Engineer: The target is an archaeal riboflavin kinase, the enzyme that phosphorylates riboflavin, though this sequence may be only one domain of it.

Target sequence: MMVRIRGKVFSGKGEGKHYLKKSEYREFFSELLGGSVYPGTLNLRLAQKWGELKNWSSYKPKSYGKIFYKLGKLHQRDLSIPIVLVRPVLTDYEEKIIEVVARQHLKKELNLHDGDVVTIE

Starting nanobody: EVQLVESGGGLVQPGGSLRLSCAASGVTGRIYVAGWFRQAPGKGREFVATHRTKDGTSRTNYADSVKGRFTISRDNAGNSVYLQMNSLRAEDTAVYYCLFTAVDYRNPYQVYWYWGQGTQVTVSS

Predicted starting complex, target first:
């Protein structure tokens, strides 16, 4: 059974630039997504705490902090885009916030603005 | 239909060795990455190793906890992935899952993730 949840787009302070500048993280996500990832993240505020979602995986690069991640899809209109949900262990974000990594620049490709709602699964 | 068959798990004493295999059949798309992940009781699934081939060049990536003890490899056709596990420790006890990331032949942004059913590895005296 696939779990679908809604996420509200917002503009964060750091975006994914902090850890996606690190080649270890970027290469790992690129492996999972089948190609080079966009060097930024889409920030989402979920309806529930990130830890209430099941089946998180973890990755600890040699030089940097551990992250939790989850393979999934972002749905908007008729599009279904492969994504990685990311929750760094060292993040200061509230527990309902997750970051999204994709090969596409999601905000631009989907013309998303702060406050817009997307579905992830 | 896609089938991933893991094998090679079992019970082994500390310091022993096991070799895991995962064979994929019916995969739609081009297999880009093959890897191994593991889940110990009461814990989340953690990364163990990946093997990627791009333009004839292969690369491997290992979790620090297994580096130097585990070796990932693939067959030339790329439909099977292996994990040679040496110097096993109790902390390696887990269900091991293979993962294949495949990219669609027609749309390179369409990705499929195929997980195996898991094979138990138990390291115990």
């Amino acid at each position: 059974m696939m779990v679908r949840i809604r996420g509200k787009v917002f503009s964060g302070k750091g975006e994914g630039k902090h850890y996606l500048k690190k080649s270890e993280y970027r290469e790992f996500f690129s492996e999972l997504l089948g190609g080079s990832v966009y060097p930024g993240t889409l920030n989402l505020r979920l309806a529930q705490k990130w830890g209430e979602l099941k089946n998180w995986s973890s990755y600890k690069p040699k030089s940097y902090g551990k992250i939790f991640y989850k393979l999934g899809k972002l749905h908007q209109r008729d599009l279904s885009i492969p994504i990685v949900l990311v929750r760094p262990v060292l993040t200061d974000y509230e527990e309902k916030i997750i970051e999204v990594v994709a090969r596409q620049h999601l905000k631009k490709e989907l013309n998303l603005h702060d406050g817009d709602v997307v579905t992830i699964e | 239909e896609v089938q991933l068959v893991e094998s090679g798990g079992g019970l082994v004493q500390p310091g022993g060795s096991l070799r895991l295999s995962c064979a994929a059949s019916g995969v739609t798309g081009r297999i880009y990455v093959a890897g191994w992940f593991r889940q110990a009781p009461g814990k989340g699934r953690e990364f163990v190793a990946t093997h990627r081939t791009k333009d004839g060049t292969s690369r491997t990536n290992y979790a620090d906890s297994v580096k130097g003890r585990f070796t990932i490899s693939r067959d030339n056709a790329g439909n099977s992935v292996y994990l040679q596990m040496n110097s096993l420790r109790a902390e390696d006890t887990a269900v091991y899952y293979c993962l294949f990331t495949a990219v669609d032949y027609r749309n390179p942004y369409q990705v499929y993730w195929y997980w195996g059913q898991g094979t138990q590895v138990t390291v115990s005296s």

Where is the site?

Analyst: It spans a helical stretch of the target that includes Glu31, Leu32 and Leu33, the loop at Gly34, strand residues such as Ser58, Leu71, Lys73 and Pro82, and a loop carrying Arg103 and Gln104. Numbering is sequential along each chain, with no antibody scheme. All the structures and binding outcomes here are computed predictions, and none is measured. Each variant is compared with the reference, the best design so far.

Engineer: What does Ala102Val do in the binder's CDR3?

Analyst: It ranks better than the starting design and becomes the reference. Neither alanine nor valine keeps a lasting hold on the target here, but hydrogen bonds to the target's Lys73 appear from the binder's Gln110 and the backbone of its Val111. The benefit may be indirect, with the branched valine settling the loop's shape.

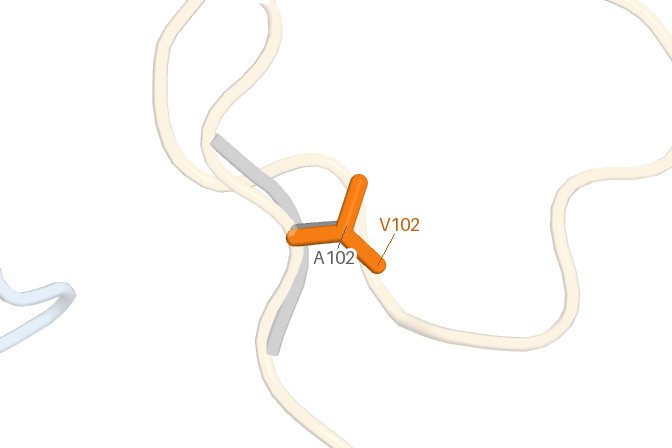
Ala102Val is shown with the old side chain in gray and the new one in orange; target residues, blue in the close-ups, are too distant to appear here. Only one of the repeated predictions is pictured each time, with dashes for its possible hydrogen bonds; the description keeps to bonds found in a majority of the models.

Engineer: And Thr53Val, in CDR2?

Analyst: It ranks level with the reference, so Thr53 stays. The change replaces a hydroxyl with a methyl at a position where neither residue engages the target consistently. Elsewhere, the binder's Asp64 rests against the target's Lys62, with no evident benefit.

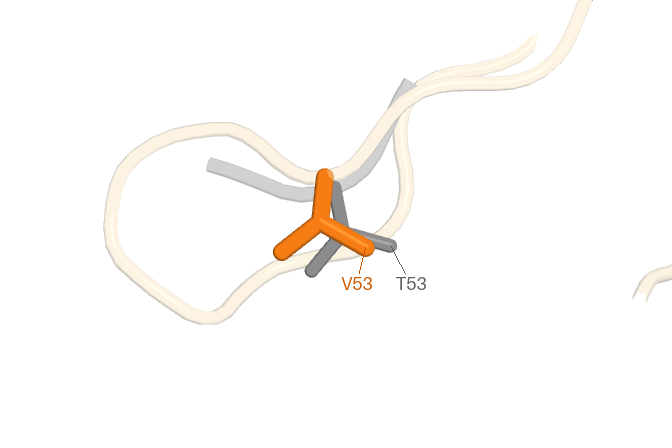
Thr53Val is shown with no target residue near enough to draw.

Engineer: How does Tyr32Arg fare in CDR1?

Analyst: The modelled interaction gets weaker, and the change is dropped. The tyrosine lies against the target's Glu31 and Gly34. Arginine stays beside Gly34 and hydrogen-bonds to its backbone, but loses Glu31 despite their opposite charges. A salt bridge also forms between the binder's Arg59 and the target's Glu27. These polar gains apparently do not replace the broad surface of the ring.

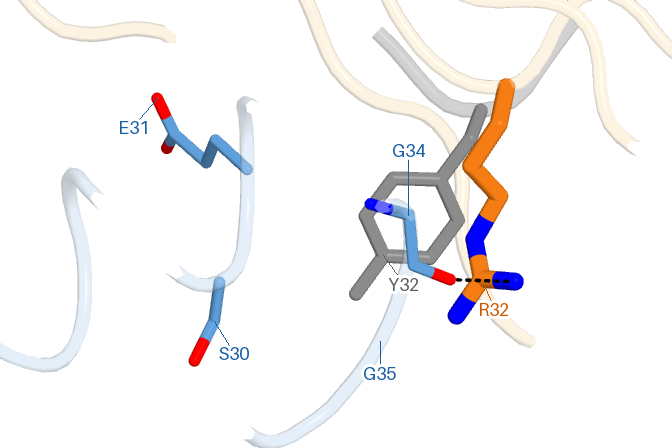
Tyr32Arg is shown with the target's Ser30, Glu31, Gly34 and Gly35.

Engineer: What about Val111Tyr, in CDR3?

Analyst: That variant ranks far worse, and valine is kept. In the reference, Val111 nestles against the target's Pro82 while its backbone hydrogen-bonds to Lys73. With tyrosine, the prediction finds no reliable placement for the binder, so there are no new contacts to interpret. A large ring may simply not fit where the compact valine sits.

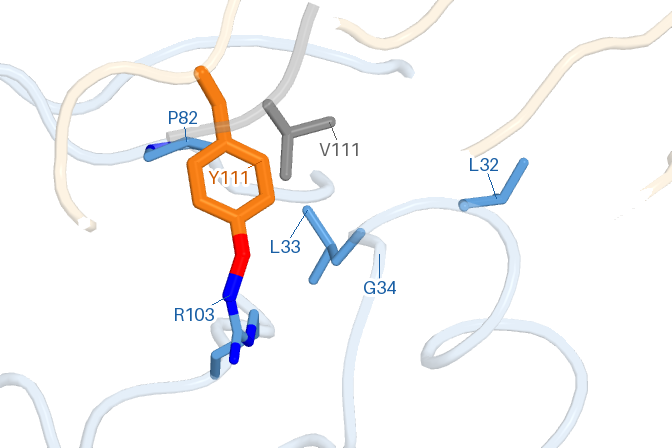
Val111Tyr is shown with the target's Leu32, Leu33, Gly34, Pro82 and Arg103.

Engineer: What happens with Thr101Val, also in CDR3?

Analyst: The modelled interaction gets stronger, and this becomes the reference, carrying both Val101 and Val102. Threonine only grazes the target's Glu31, Leu32 and Gly34, whereas valine settles against Leu32. The two side chains have nearly the same shape, so the likely gain comes from presenting a fully nonpolar surface to the leucine.

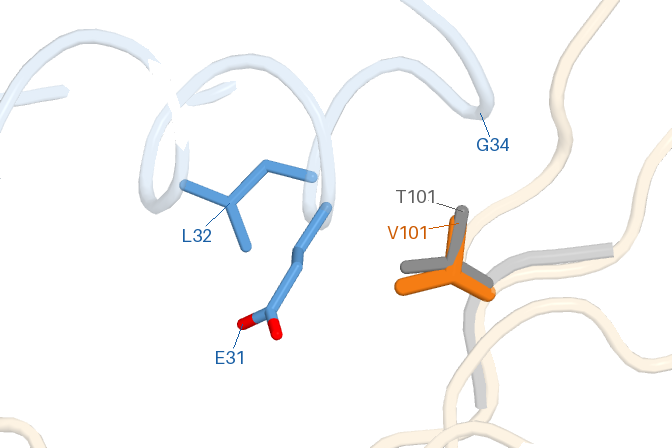
Thr101Val is shown with the target's Glu31, Leu32 and Gly34.

Engineer: How does Trp113Pro compare, near the end of CDR3?

Analyst: It is far inferior by the score and is set aside. The tryptophan hydrogen-bonds to the backbone of the target's Leu32 and lies among Leu33, Leu71, Gly72, Lys73 and Pro82. With proline, no trustworthy arrangement of the complex emerges. Proline offers neither the wide ring nor a hydrogen-bond donor, and it also restricts the backbone. Any of these could contribute.

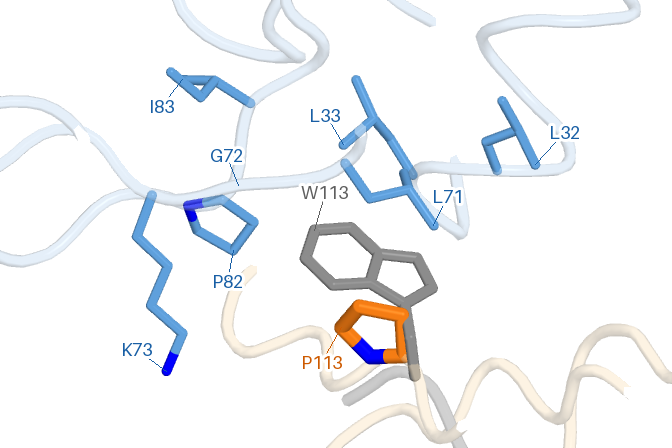
Trp113Pro is shown with the target's Leu32, Leu33, Leu71, Gly72, Lys73, Pro82 and Ile83.

Engineer: And Val101Pro?

Analyst: The modelled interaction gets much weaker, so Val101 remains. Where valine presses against the target's Leu32, proline only brushes Leu32 and Glu31. The binder's Tyr32 also loses its contact with Glu31. Being nonpolar is evidently not enough here. Proline's ring may distort the base of CDR3 and disturb the neighboring CDR1.

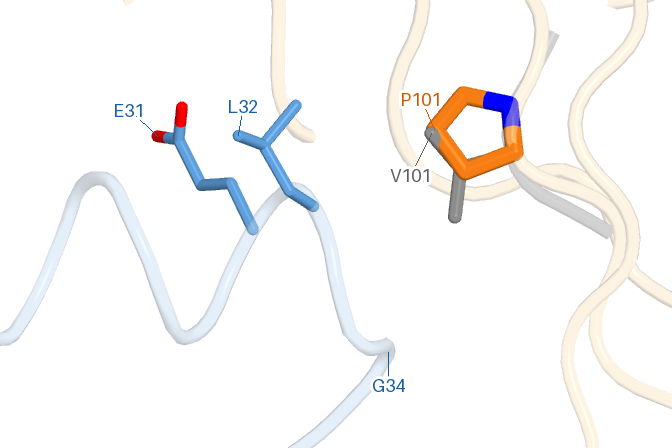
Val101Pro is shown with the target's Glu31, Leu32 and Gly34.

Engineer: What does Trp113Asn give?

Analyst: A variant that ranks far worse, leaving the reference as it is. Of the patch the tryptophan covers, asparagine reaches only the target's Leu71, and the hydrogen bond to the Leu32 backbone is gone. The binder's Phe37 picks up the target's Tyr69, without rescuing the variant. A short polar side chain seems a poor match for this wide, mostly nonpolar surface.

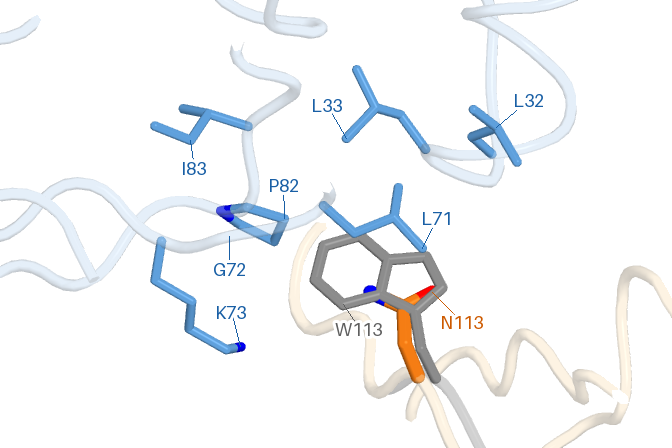
Trp113Asn is shown with the target's Leu32, Leu33, Leu71, Gly72, Lys73, Pro82 and Ile83.

Engineer: Where does Tyr109Lys, in CDR3, come out?

Analyst: About even by the score, and the reference keeps its tyrosine. That ring leans on the target's Arg103, while lysine lies along the neighboring Gln104 instead. One contact is traded for another, which suggests that this part of the site does not need an aromatic partner.

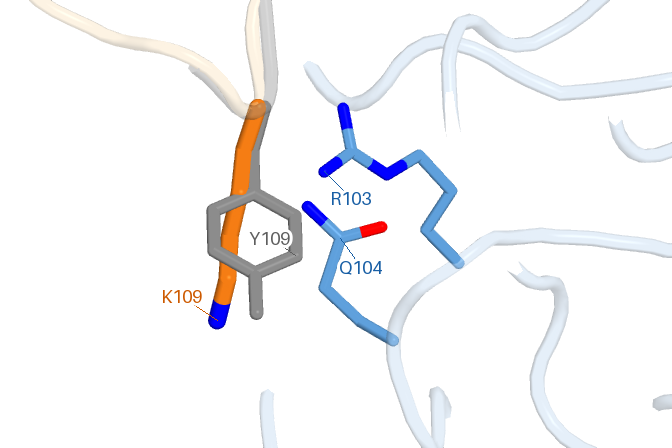
Tyr109Lys is shown with the target's Arg103 and Gln104.

Engineer: What is the effect of Tyr32Ile?

Analyst: It ranks worse and is not carried forward. Isoleucine keeps the contact with the target's Gly34 but gives up Glu31, although the binder's Arg52 now meets that glutamate. Both a charged and a nonpolar replacement have lost Glu31 from this position, so tyrosine's advantage probably lies in a flat ring that spans both target residues.

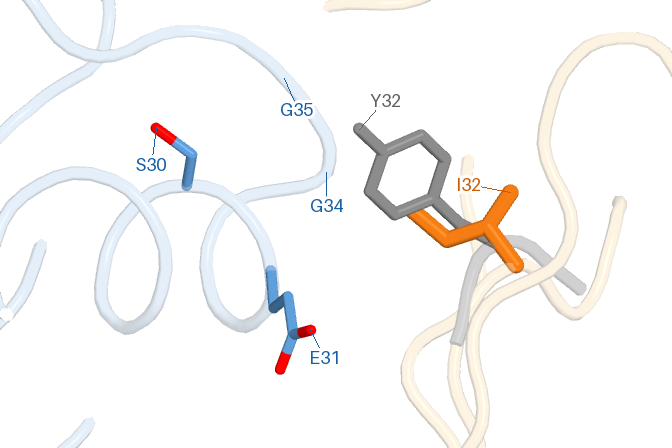
Tyr32Ile is shown with the target's Ser30, Glu31, Gly34 and Gly35.

Engineer: How about Trp113Tyr?

Analyst: By the score it is far inferior, and the tryptophan stays. Tyrosine preserves the hydrogen bond to the target's Leu32 backbone and touches Leu32 and Leu71, but lets go of Leu33, Gly72, Lys73 and Pro82. The binder's Val101 also comes off the target's Leu32, and its Val111 off Pro82, while its Tyr109 gains the target's Gln104. An aromatic ring and that hydrogen bond are therefore not sufficient. The larger double ring appears to fill the patch and keep its neighbors seated.

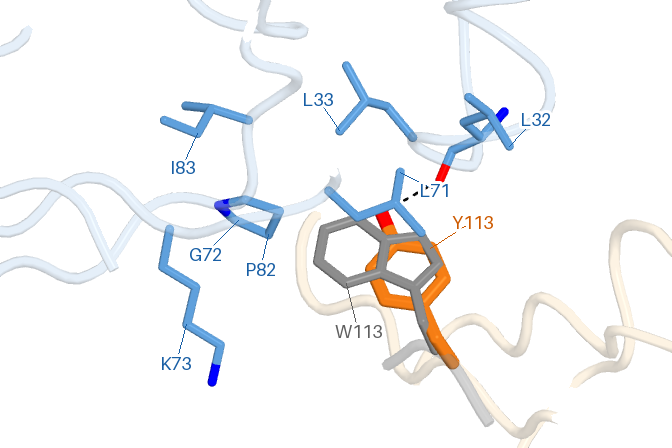
Trp113Tyr is shown with the target's Leu32, Leu33, Leu71, Gly72, Lys73, Pro82 and Ile83.

Engineer: What comes of Leu99His, at the start of CDR3?

Analyst: The modelled interaction gets weaker, so leucine is retained. It makes only glancing contact with the target's Leu32, and histidine makes equally faint contact with Leu71. Those contacts do little to explain the loss. Possibly a polar ring is less suited to the nonpolar surroundings, or supports the loop less well.

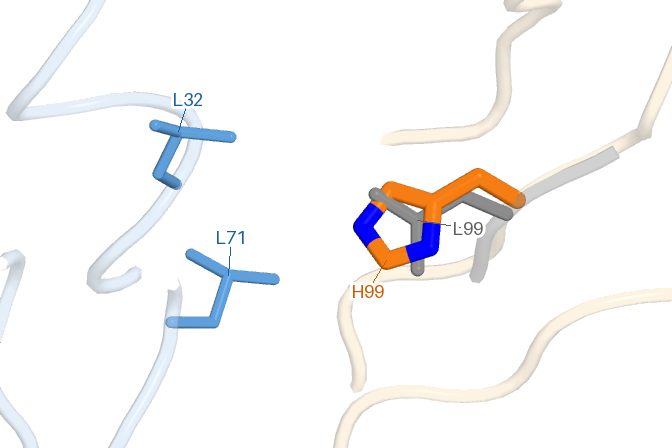
Leu99His is shown with the target's Leu32 and Leu71.

Engineer: What does Val111Tyr do now that the reference contains Val101?

Analyst: It again ranks far worse and is discarded. In this reference, Val111 is tucked against the target's Leu33 and Pro82. With tyrosine, the binder once more has no dependable position on the target. The same result in both backgrounds points to a difficulty at position 111 itself, plausibly crowding.

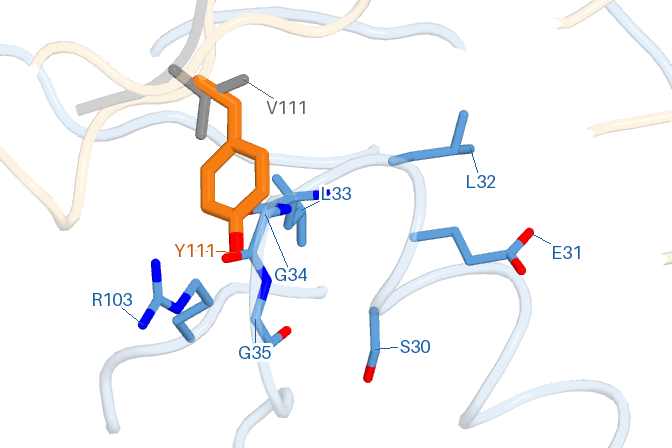
Val111Tyr, laid onto the earlier design's pose, is shown with the target's Ser30, Glu31, Leu32, Leu33, Gly34, Gly35 and Arg103.

Engineer: And Val111Leu?

Analyst: The modelled interaction gets much weaker, and Val111 stays. In place of valine's fit against the target's Leu33 and Pro82, leucine yields no convincing docked structure. It is just as nonpolar, but is a carbon longer and branches farther from the backbone. Together with tyrosine, this suggests a tight limit on size or shape.

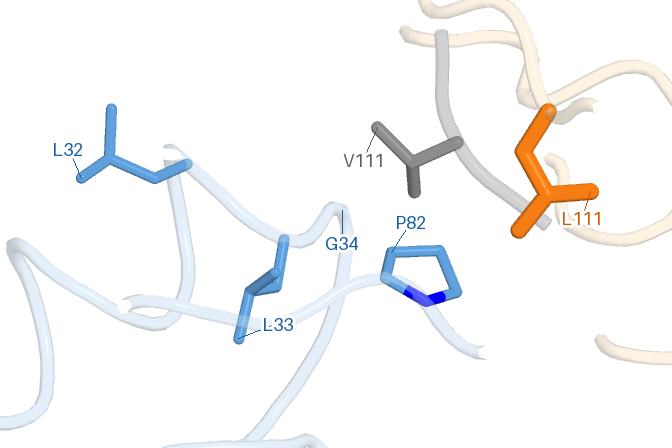
Val111Leu is shown with the target's Leu32, Leu33, Gly34 and Pro82.

Engineer: How does Tyr109Gln do?

Analyst: It ranks alongside the reference, which is unchanged. Glutamine exchanges the ring's contact with the target's Arg103 for a hydrogen bond to Gln104. As with lysine, a long polar side chain seems able to find another partner at no clear cost or gain.

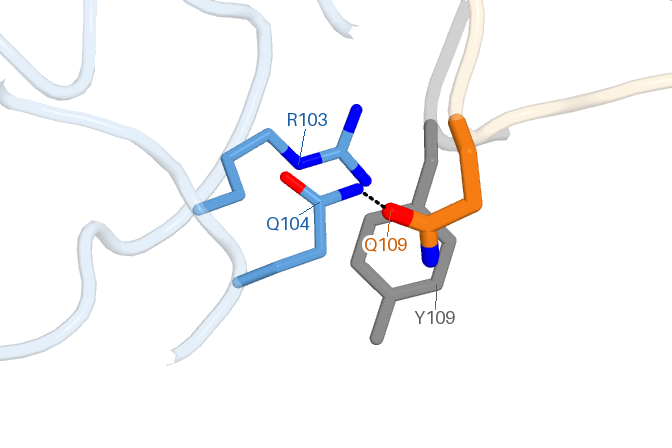
Tyr109Gln is shown with the target's Arg103 and Gln104.

Engineer: Which design is best overall?

Analyst: The one combining Ala102Val and Thr101Val. It ranks far better than the start, and its interface is predicted with confidence. The hydrogen bonds to the target's Lys73 that arrived with Val102 are not among its final contacts, so they may not be the reason that change helps.

Final sequence: EVQLVESGGGLVQPGGSLRLSCAASGVTGRIYVAGWFRQAPGKGREFVATHRTKDGTSRTNYADSVKGRFTISRDNAGNSVYLQMNSLRAEDTAVYYCLFVVVDYRNPYQVYWYWGQGTQVTVSS

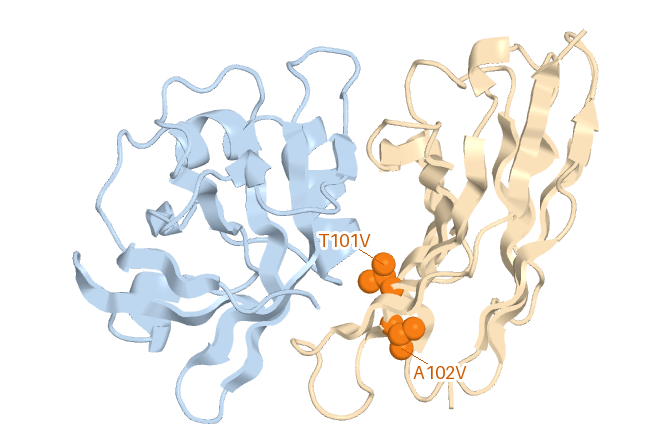
The whole final complex is shown with the target in pale blue, the binder in pale orange and the side chains that differ from the start as orange spheres.

Engineer: What does this target want from a binder?

Analyst: The predictions favor closely fitted nonpolar side chains around the target's Leu32, Leu33, Leu71 and Pro82. On the binder, that means tryptophan at 113 to cover the patch and hydrogen-bond to the target's backbone, a compact valine at 111, and valine at 101 against the target's Leu32. They also favor tyrosine at binder position 32, spanning the target's Glu31 and Gly34. Valine at 102 and leucine at 99 seem to help indirectly.

The modelled interface also includes backbone hydrogen bonds from the binder's framework Arg45 and Phe47 to the target's Ser58, and a hydrogen bond from its Thr50 to the target's Glu31, but no variant tests them. Binder position 109 accepts tyrosine, lysine or glutamine, and 53 accepts threonine or valine.

The predictions argue against smaller residues at binder position 113, larger ones at 111, proline at 101, histidine at 99, and arginine or isoleucine at 32. Above all, they favor preserving the exact fit of Trp113 and Val111, where even chemically similar replacements cost a great deal.